Designing a nanobody against a Myxococcaceae response regulatory domain

How does a protein grip a surface crowded with carboxylates? Those groups are comfortable in water, and burying them is costly unless they find new partners. That was the problem posed by our target, a response regulatory domain-containing protein from Myxococcaceae, where the site combined an acidic helix with hydrophobic side chains and neighboring loops.

The target sequence: MGKRPTVLVLNGSEDLIEALEELLSEVGFQTKGARVQDIARGPLDFTTLVKETHPAVIVYDISVPFDLSWATFQKLAASPAAAGIPFVLTTTNREGAKEYTGPDVIELLLKPYDIDQFTRAVSLAARQGAGGAAVR

The starting nanobody: DVQLVESGGGLVQAGGSLGLSCAASGTNFLILKPGWYRQAPGKQREMVATSRKPDDLNYADSAKGRFTISRDNAKNTVYLQMNSLKPEDTAVYYCNYYIVTLDGTSGDYWGQGTQVTVSS

Computed backbone of the complex, before any changes:
């Protein structure tokens, strides 16, 4: 019978990762968090992480420096391991936000956004990743 | 901005019970590590109970078995139920929240304190 879907939370802030994991767990998700710097310049292999967690959705924060953060996202999204997994992006970069698109980007949330906006975006994306991705 | 509102303090006889609450007002923040601390006159402030997660609770030895911390995340409120109160529990009680905003900033917030007085 269906396991609770997993959200992979990628962010630069350990505190925010922990807080988002608690929030998402309260609304019915399994969660796994990782710092982007540990993937981009550290010991975490993204392919292994995705294979071990089987996420229904990946939440990724585009932070300063925005160009590097975006380039890292593009590399992760291009990975075969991420194929078909929807992304929910967050950012404070209003001026650059138009550039933050891609075939797997289901939602872009401009900060500040409220907790209900966030949880609804993640829930919708997870449903698409779990079985409904072909229909808009 | 986030504001903490404490309630529930007062005067109680030894052996009695008292419930404290602390609500955080505001929007778009997450409470990561709520807790209760107390300070008796002339003494250092000390931890009484903290909640890292709903099932990850930590109590001072003086509070174990008598005090219960709980939280209602929907209301951004943390509670301290104090039973079997002793005169030694007399202190100003403070709530503390470690708050994380969705833009990733974080910090400790403290309430103004509420007096608990336990008479013999």
């Amino acid at each position: 019978m269906g396991k609770r879907p997993t959200v992979l939370v990628l962010n630069g802030s350990e505190d925010l990762i922990e807080a988002l994991e608690e929030l998402l767990s309260e609304v019915g998700f399994q969660t796994k968090g990782a710092r982007v710097q540990d993937i981009a310049r550290g010991p975490l292999d993204f392919t292994t992480l995705v294979k071990e967690t089987h996420p229904a959705v990946i939440v990724y924060d585009i932070s300063v420096p925005f160009d590097l953060s975006w380039a890292t996202f593009q590399k992760l999204a291009a990975s075969p391991a991420a194929a078909g997994i929807p992304f929910v992006l967050t950012t404070t970069n209003r001026e650059g936000a138009k550039e933050y698109t891609g075939p797997d980007v289901i939602e872009l949330l401009l900060k500040p956004y409220d907790i209900d906006q966030f949880t609804r975006a993640v829930s919708l994306a997870a449903r698409q990743g779990a079985g409904g991705a072909a229909v808009r | 901005d986030v504001q903490l509102v404490e309630s529930g303090g007062g005067l109680v006889q030894a052996g009695g019970s008292l419930g404290l609450s602390c609500a955080a007002s505001g929007t778009n923040f997450l409470i990561l590590k709520p807790g209760w601390y107390r300070q008796a006159p002339g003494k250092q402030r000390e931890m009484v109970a903290t909640s890292r997660k709903p099932d990850d609770l930590n109590y001072a030895d003086s509070a174990k078995g008598r005090f219960t911390i709980s939280r209602d995340n929907a209301k951004n409120t943390v509670y301290l139920q104090m039973n079997s109160l002793k005169p030694e529990d007399t202190a100003v009680y403070y709530c503390n929240y470690y708050i994380v905003t969705l833009d990733g900033t974080s910090g400790d917030y403290w309430g103004q304190g509420t007096q608990v007085t336990v008479s013999s």

Every structure here was modeled, and every verdict on binding was a prediction from the modeled interface, with nothing measured. Residues are numbered sequentially along each chain, not by an antibody scheme.

At the start, the binder's Arg52 and Arg71 formed salt bridges with the target's Glu18 and Glu22, respectively, while CDR1 and CDR3 supplied most of the packing. Each trial was made on the best design so far, which I'll call the baseline.

1. We began with Leu32Tyr, in CDR1, where the leucine lay against the target's Asp15, Glu18 and Ala19. The prediction: a worse binder. The variant could not be placed reliably on the target, so its contacts were unknown. Perhaps the ring was too bulky for a position so close to the helix. The starting design remained the baseline.

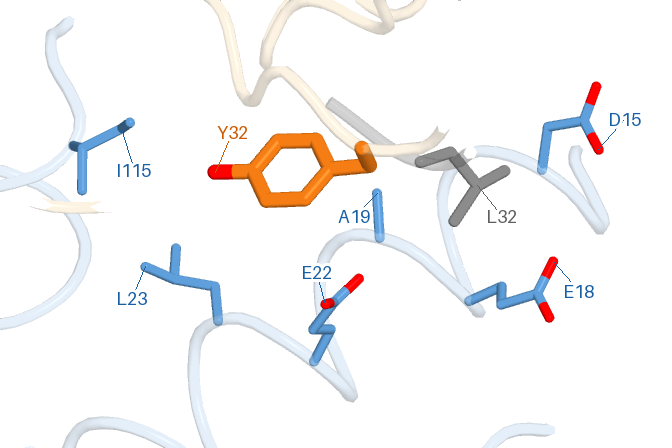
Leu32Tyr near target Asp15, Glu18, Ala19 and Glu22, with the old side chain gray, the new one orange and target residues blue. Each close-up shows one of several predicted models, with close polar atoms joined by dashes; the discussion ignores those that don't recur across predictions.

2. Next came Lys53Tyr, in CDR2, where the lysine only grazed the target's Glu18 and Glu22. Carrying this change, the binder was predicted to interact more strongly than the baseline. Tyr53 rested on target Glu21 and Glu22, and the binder's Arg52 added a salt bridge to Asp15 and packing against Glu18, although binder Tyr98 lost its packing on Asp15. A ring lying across the glutamates apparently offered more than a poorly engaged positive charge. The change was kept.

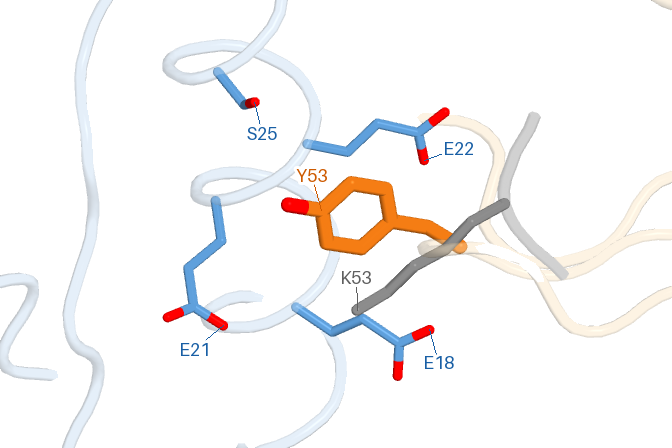
Lys53Tyr beside target Glu18, Glu21, Glu22 and Ser25.

3. This trial combined Ile31Val/Pro34Arg/Tyr98Leu/Leu102Phe. In CDR1, Ile31 brushed target Glu22 and Pro34 had no lasting contact. In CDR3, Tyr98 hydrogen-bonded to target Asp15, while Leu102 touched Tyr113 and made a backbone hydrogen bond to Lys111. Applied to the baseline, the set favored predicted binding, and it was carried forward. Arg34 formed a salt bridge with target Glu22, and Phe102 lay against Tyr113 and Ile115, without the bond to Lys111. Val31 stayed peripheral, Leu98 made no steady contact, and the binder's Asn28 traded packing on target Pro112 for a hydrogen bond to the Ile115 backbone. The new charge pair and ring were plausible contributors, but neither was tested alone.

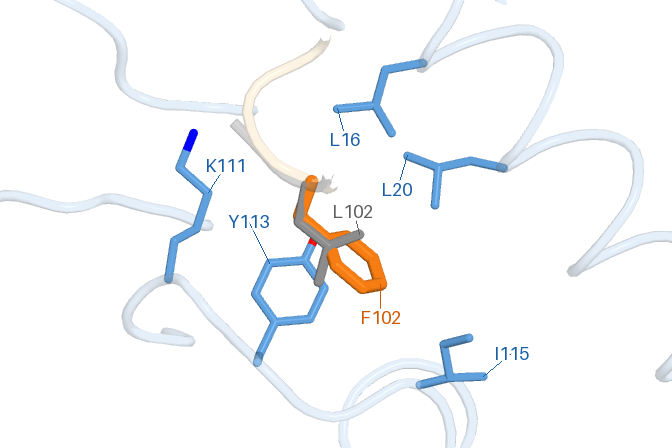
Leu102Phe among target Leu16, Leu20, Lys111, Tyr113 and Ile115.

4. Asp103Trp replaced a CDR3 aspartate that had no consistent partner on the target. By the calculation, this binder was likely tighter than the baseline. Trp103 settled against target Thr92 and Pro112, and the binder's Phe102 recovered the backbone hydrogen bond to Lys111. The indole probably helped by covering more loop surface, and removing a negative charge near an acidic site may also have counted. This became the baseline.

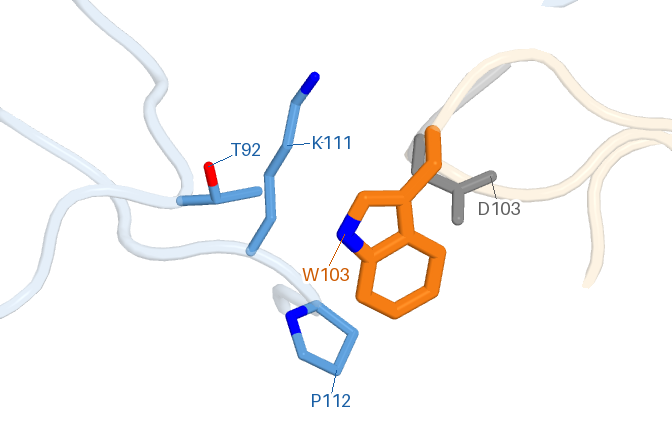
Asp103Trp with target Thr92, Lys111 and Pro112.

5. In Leu32Val/Thr101Ser, the old leucine touched target Asp15 and Glu18, and the threonine just reached Leu16. The takeaway for this pair was that predicted binding improved, so both changes stayed. Val32 touched only Asp15, and Ser101 remained marginal. Elsewhere, the binder's Leu30 gained packing on target Leu20, and its Ser106 a hydrogen bond to Asp15. Smaller side chains may have let their neighbors seat better, though the credit could not be divided.

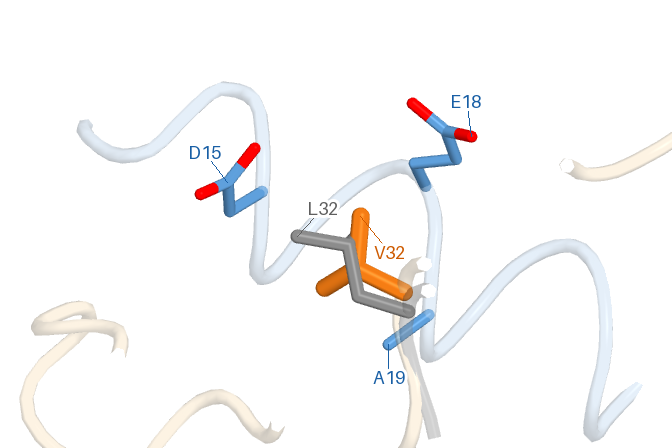
Leu32Val beside target Asp15, Glu18 and Ala19.

6. Then came Arg34Tyr/Tyr53Ser/Phe102Leu/Gly104Asn. Arg34 had paired with target Glu22, and Tyr53 had covered Glu18, Glu21, Glu22 and Ser25. Phe102 had contacted target Lys111, Pro112, Tyr113 and Ile115, while the Gly104 backbone bonded to Ser13. The prediction: a far worse binder, which was set aside. No trustworthy bound arrangement emerged. Giving up a salt bridge along with aromatic packing was a likely cause, but no single change could be blamed.

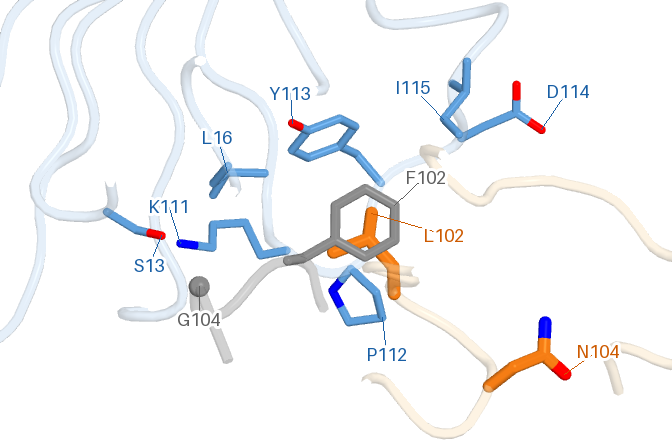
Phe102Leu/Gly104Asn, overlaid on the earlier design's pose, near target Ser13, Lys111, Pro112, Tyr113 and Ile115.

7. Tyr53Phe removed the hydroxyl from the ring that lay across target Glu18, Glu21, Glu22 and Ser25. With this change, the modeled interaction roughly matched that of the baseline. Phe53 kept those contacts except for Glu18, which suggested that the ring did most of the work and the hydroxyl was dispensable. The baseline retained tyrosine.

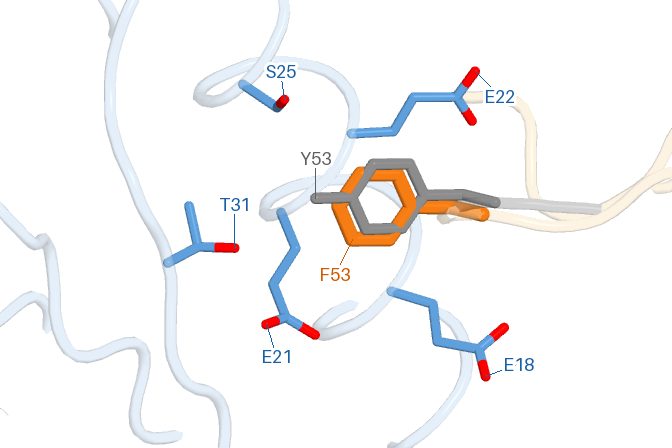
Tyr53Phe with target Glu18, Glu21, Glu22 and Ser25.

8. Asn28Ile altered a CDR1 residue that hydrogen-bonded to the backbone of target Tyr113 and Ile115 and nestled against Asp114 and Ile115. Introduced into the baseline, it strongly disfavored computed binding and was dropped. The model gave no dependable placement. An amide can pair with exposed backbone groups and an isoleucine side chain cannot, so the loss of those bonds was a reasonable explanation.

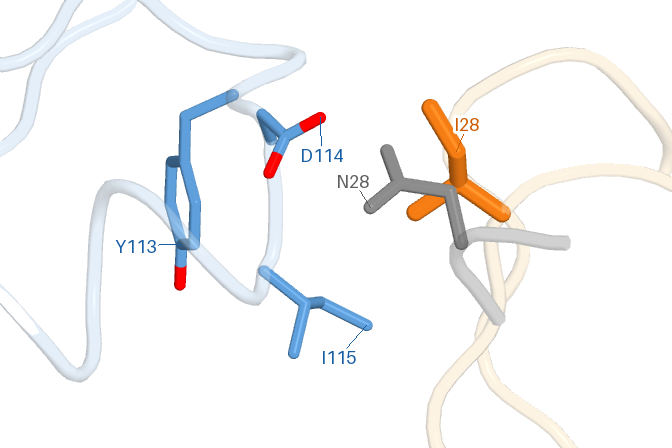
Asn28Ile, overlaid on the earlier design's pose, beside target Tyr113, Asp114 and Ile115.

9. Asn28Gly/Tyr53Lys/Val100Thr/Trp103Ser involved every CDR. Asn28 had held the target's backbone, Tyr53 its acidic helix, Val100 its Asp15 and Leu16, and Trp103 its Thr92 and Pro112. This binder was expected to be much looser than the baseline, and it was not kept. Gly28 lost steady contact, Lys53 retained only target Glu18, Thr100 retained only Leu16, and Ser103 hardly reached the surface. The cost probably reflected thinner contact across the site, which a lysine facing glutamates did not offset.

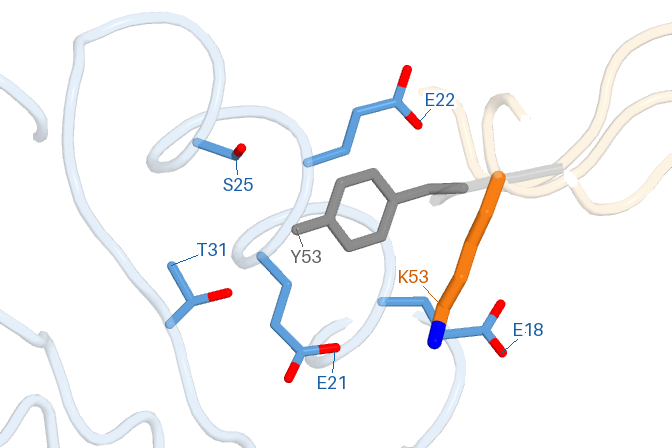
Tyr53Lys near target Glu18, Glu21, Glu22 and Ser25.

10. Val100Ile added a single carbon to the CDR3 side chain resting on target Asp15 and Leu16. The upshot was that predicted binding deteriorated sharply, and valine stayed. Ile100 touched the same residues, so its own contacts did not explain the result. Farther away, however, binder Asn28, Tyr53 and Phe102 lost packing on target Ile115, Glu18 and Lys111, respectively. The extra bulk may have nudged the whole binder out of its seat.

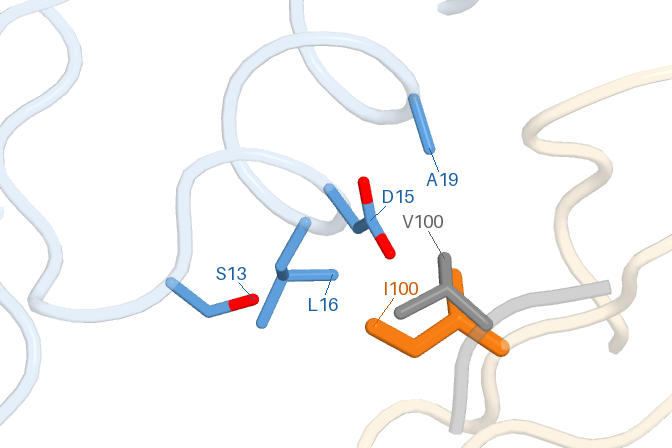
Val100Ile among target Ser13, Asp15, Leu16 and Ala19.

11. Tyr53Leu put a branched aliphatic group in place of the ring spanning target Glu18, Glu21, Glu22 and Ser25. The computed result: a worse binder, leaving the baseline unchanged. Leu53 reached only Glu22, and binder Asn28 lost its packing on target Asp114. Since phenylalanine had served about as well as tyrosine, this position seemed to need a broad, flat face more than hydrophobicity alone.

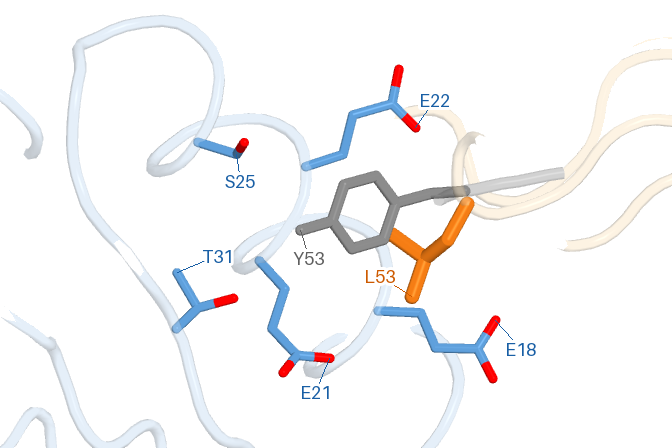
Tyr53Leu beside target Glu18, Glu21, Glu22 and Ser25.

12. Arg52Tyr exchanged the CDR2 arginine that formed salt bridges with target Asp15 and Glu18. Carrying tyrosine there, the binder had a far weaker predicted interaction than the baseline, and its position on the target was uncertain. A neutral ring presumably could not replace a guanidinium group shared between carboxylates, however well a ring suited the position next door. Arginine was retained.

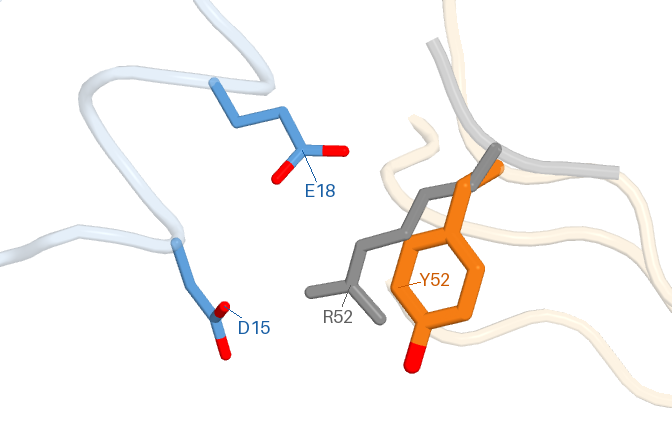
Arg52Tyr, overlaid on the earlier design's pose, with target Asp15 and Glu18.

13. In Tyr53Lys/Ser101Thr/Phe102Leu/Trp103Asp, each position returned to its starting residue. Tyr53 had lain along the target's acidic helix, Ser101 had skimmed its Leu16, and Phe102 and Trp103 had together covered its Thr92, Lys111, Pro112, Tyr113 and Ile115. Applied to the baseline, the combination heavily disfavored modeled binding and was discarded. Lys53 touched only target Glu18, Leu102 kept the Lys111 hydrogen bond but packed only against Tyr113, and Asp103 scarcely met Lys111. Binder Asn28 also lost part of its hold. Lost aromatic packing was the likely cost, consistent with the earlier single changes at 53 and 103.

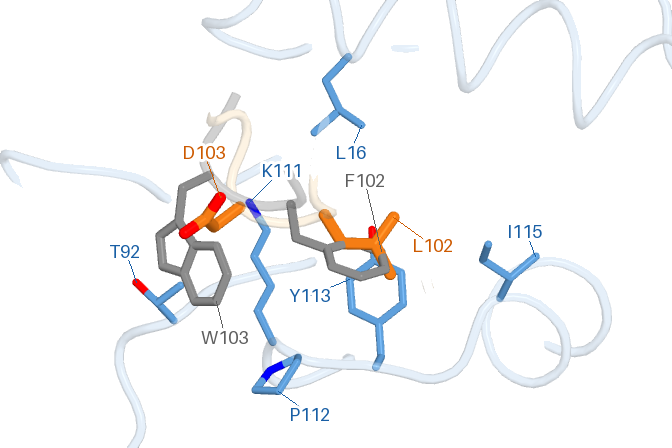
Phe102Leu/Trp103Asp near target Thr92, Lys111, Pro112, Tyr113 and Ile115.

14. Gly104Ile/Ser106Ala changed CDR3 where the glycine backbone hydrogen-bonded to target Ser13 and the serine to Asp15. The calculation made this binder likely much looser than the baseline, so neither change survived. Both bonds disappeared: Ile104 merely grazed target Thr92, and Ala106 simply leaned on Asp15. Binder Trp103 picked up contacts with target Lys111, Tyr113 and Ile115, while binder Asn28, Tyr53 and Val100 each lost some packing. The loop appeared to have rearranged at a net cost, through the loss of glycine's flexibility, serine's hydroxyl, or both.

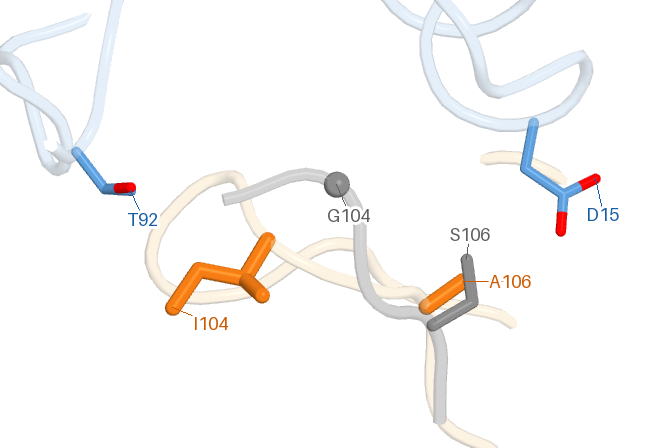
Gly104Ile/Ser106Ala, with the old binder overlaid on the new pose, near target Asp15 and Thr92.

15. Leu30Asn placed an amide where a CDR1 leucine met the target's Leu20 and Ile115. The takeaway here was that predicted binding fell steeply, and the change was rejected. Asn30 touched target Ala19 instead, and the binder's Asn28 lost its hydrogen bonds to the Tyr113 and Ile115 backbone. The leucine probably both covered a hydrophobic patch and held its neighbor in position.

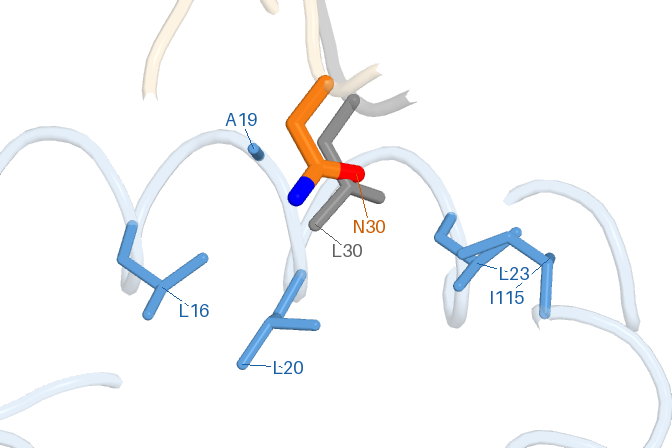
Leu30Asn among target Leu16, Ala19, Leu20, Leu23 and Ile115.

16. Leu30Ile swapped that same leucine, seated against target Leu20 and Ile115, for its isomer. The prediction: a far worse binder, so leucine stayed. There was no reliable complex from which to read contacts. Taken with the asparagine result, this suggested that the patch needed leucine's shape as well as its hydrophobicity, and that branching next to the backbone fitted poorly.

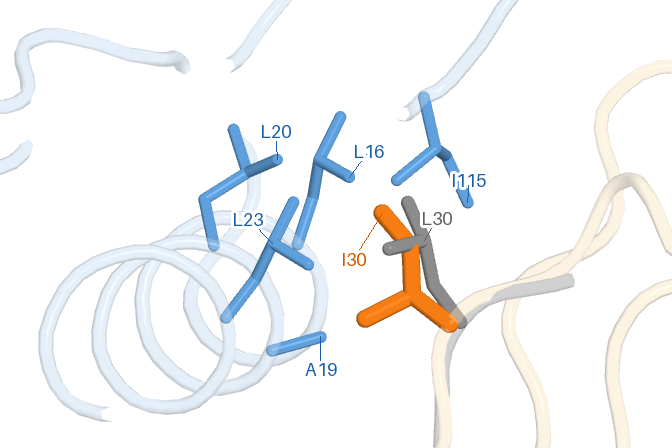
Leu30Ile, overlaid on the earlier design's pose, among target Leu16, Ala19, Leu20, Leu23 and Ile115.

The best design overall was the one from trial 5, carrying Ile31Val/Leu32Val/Pro34Arg/Lys53Tyr/Tyr98Leu/Thr101Ser/Leu102Phe/Asp103Trp. It was predicted to bind far better than the starting nanobody, and its interface was modeled with confidence.

Its sequence: DVQLVESGGGLVQAGGSLGLSCAASGTNFLVVKRGWYRQAPGKQREMVATSRYPDDLNYADSAKGRFTISRDNAKNTVYLQMNSLKPEDTAVYYCNYLIVSFWGTSGDYWGQGTQVTVSS

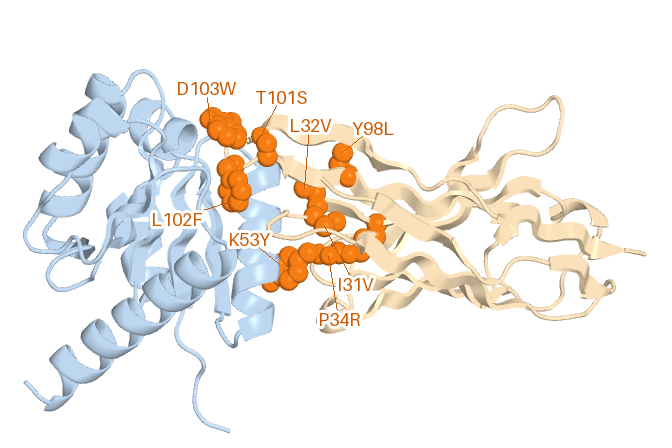
The whole final complex, with the target pale blue, the binder pale orange and the side chains that differ from the start as orange spheres.

So what did this target want? Along its acidic helix, the predictions favored arginines beside an aromatic ring. The binder's Arg52 paired with target Asp15 and Glu18, its Arg34 and Arg71 paired with Glu22, and its Asn73 hydrogen-bonded to Glu22 and Glu26, although only Arg52 among these was tested alone. At binder position 53, tyrosine or phenylalanine was preferred to lysine or leucine.

Around the target's Ile115 and nearby loops, the predictions favored a binder with Asn28 for hydrogen bonds to the target backbone, Leu30 for the hydrophobic patch, and Trp103 for broad packing. Binder Phe102, Gly104, Ser106 and the compact Val32 belonged to the favored design too, with support only from combined changes.

The predictions argued against tyrosine at binder positions 32 and 52, against giving up the amide at 28, and against stripping away the aromatic contacts. They also cautioned against assuming that a conservative change is harmless, since isoleucine at either 30 or 100 brought a large loss in computed binding.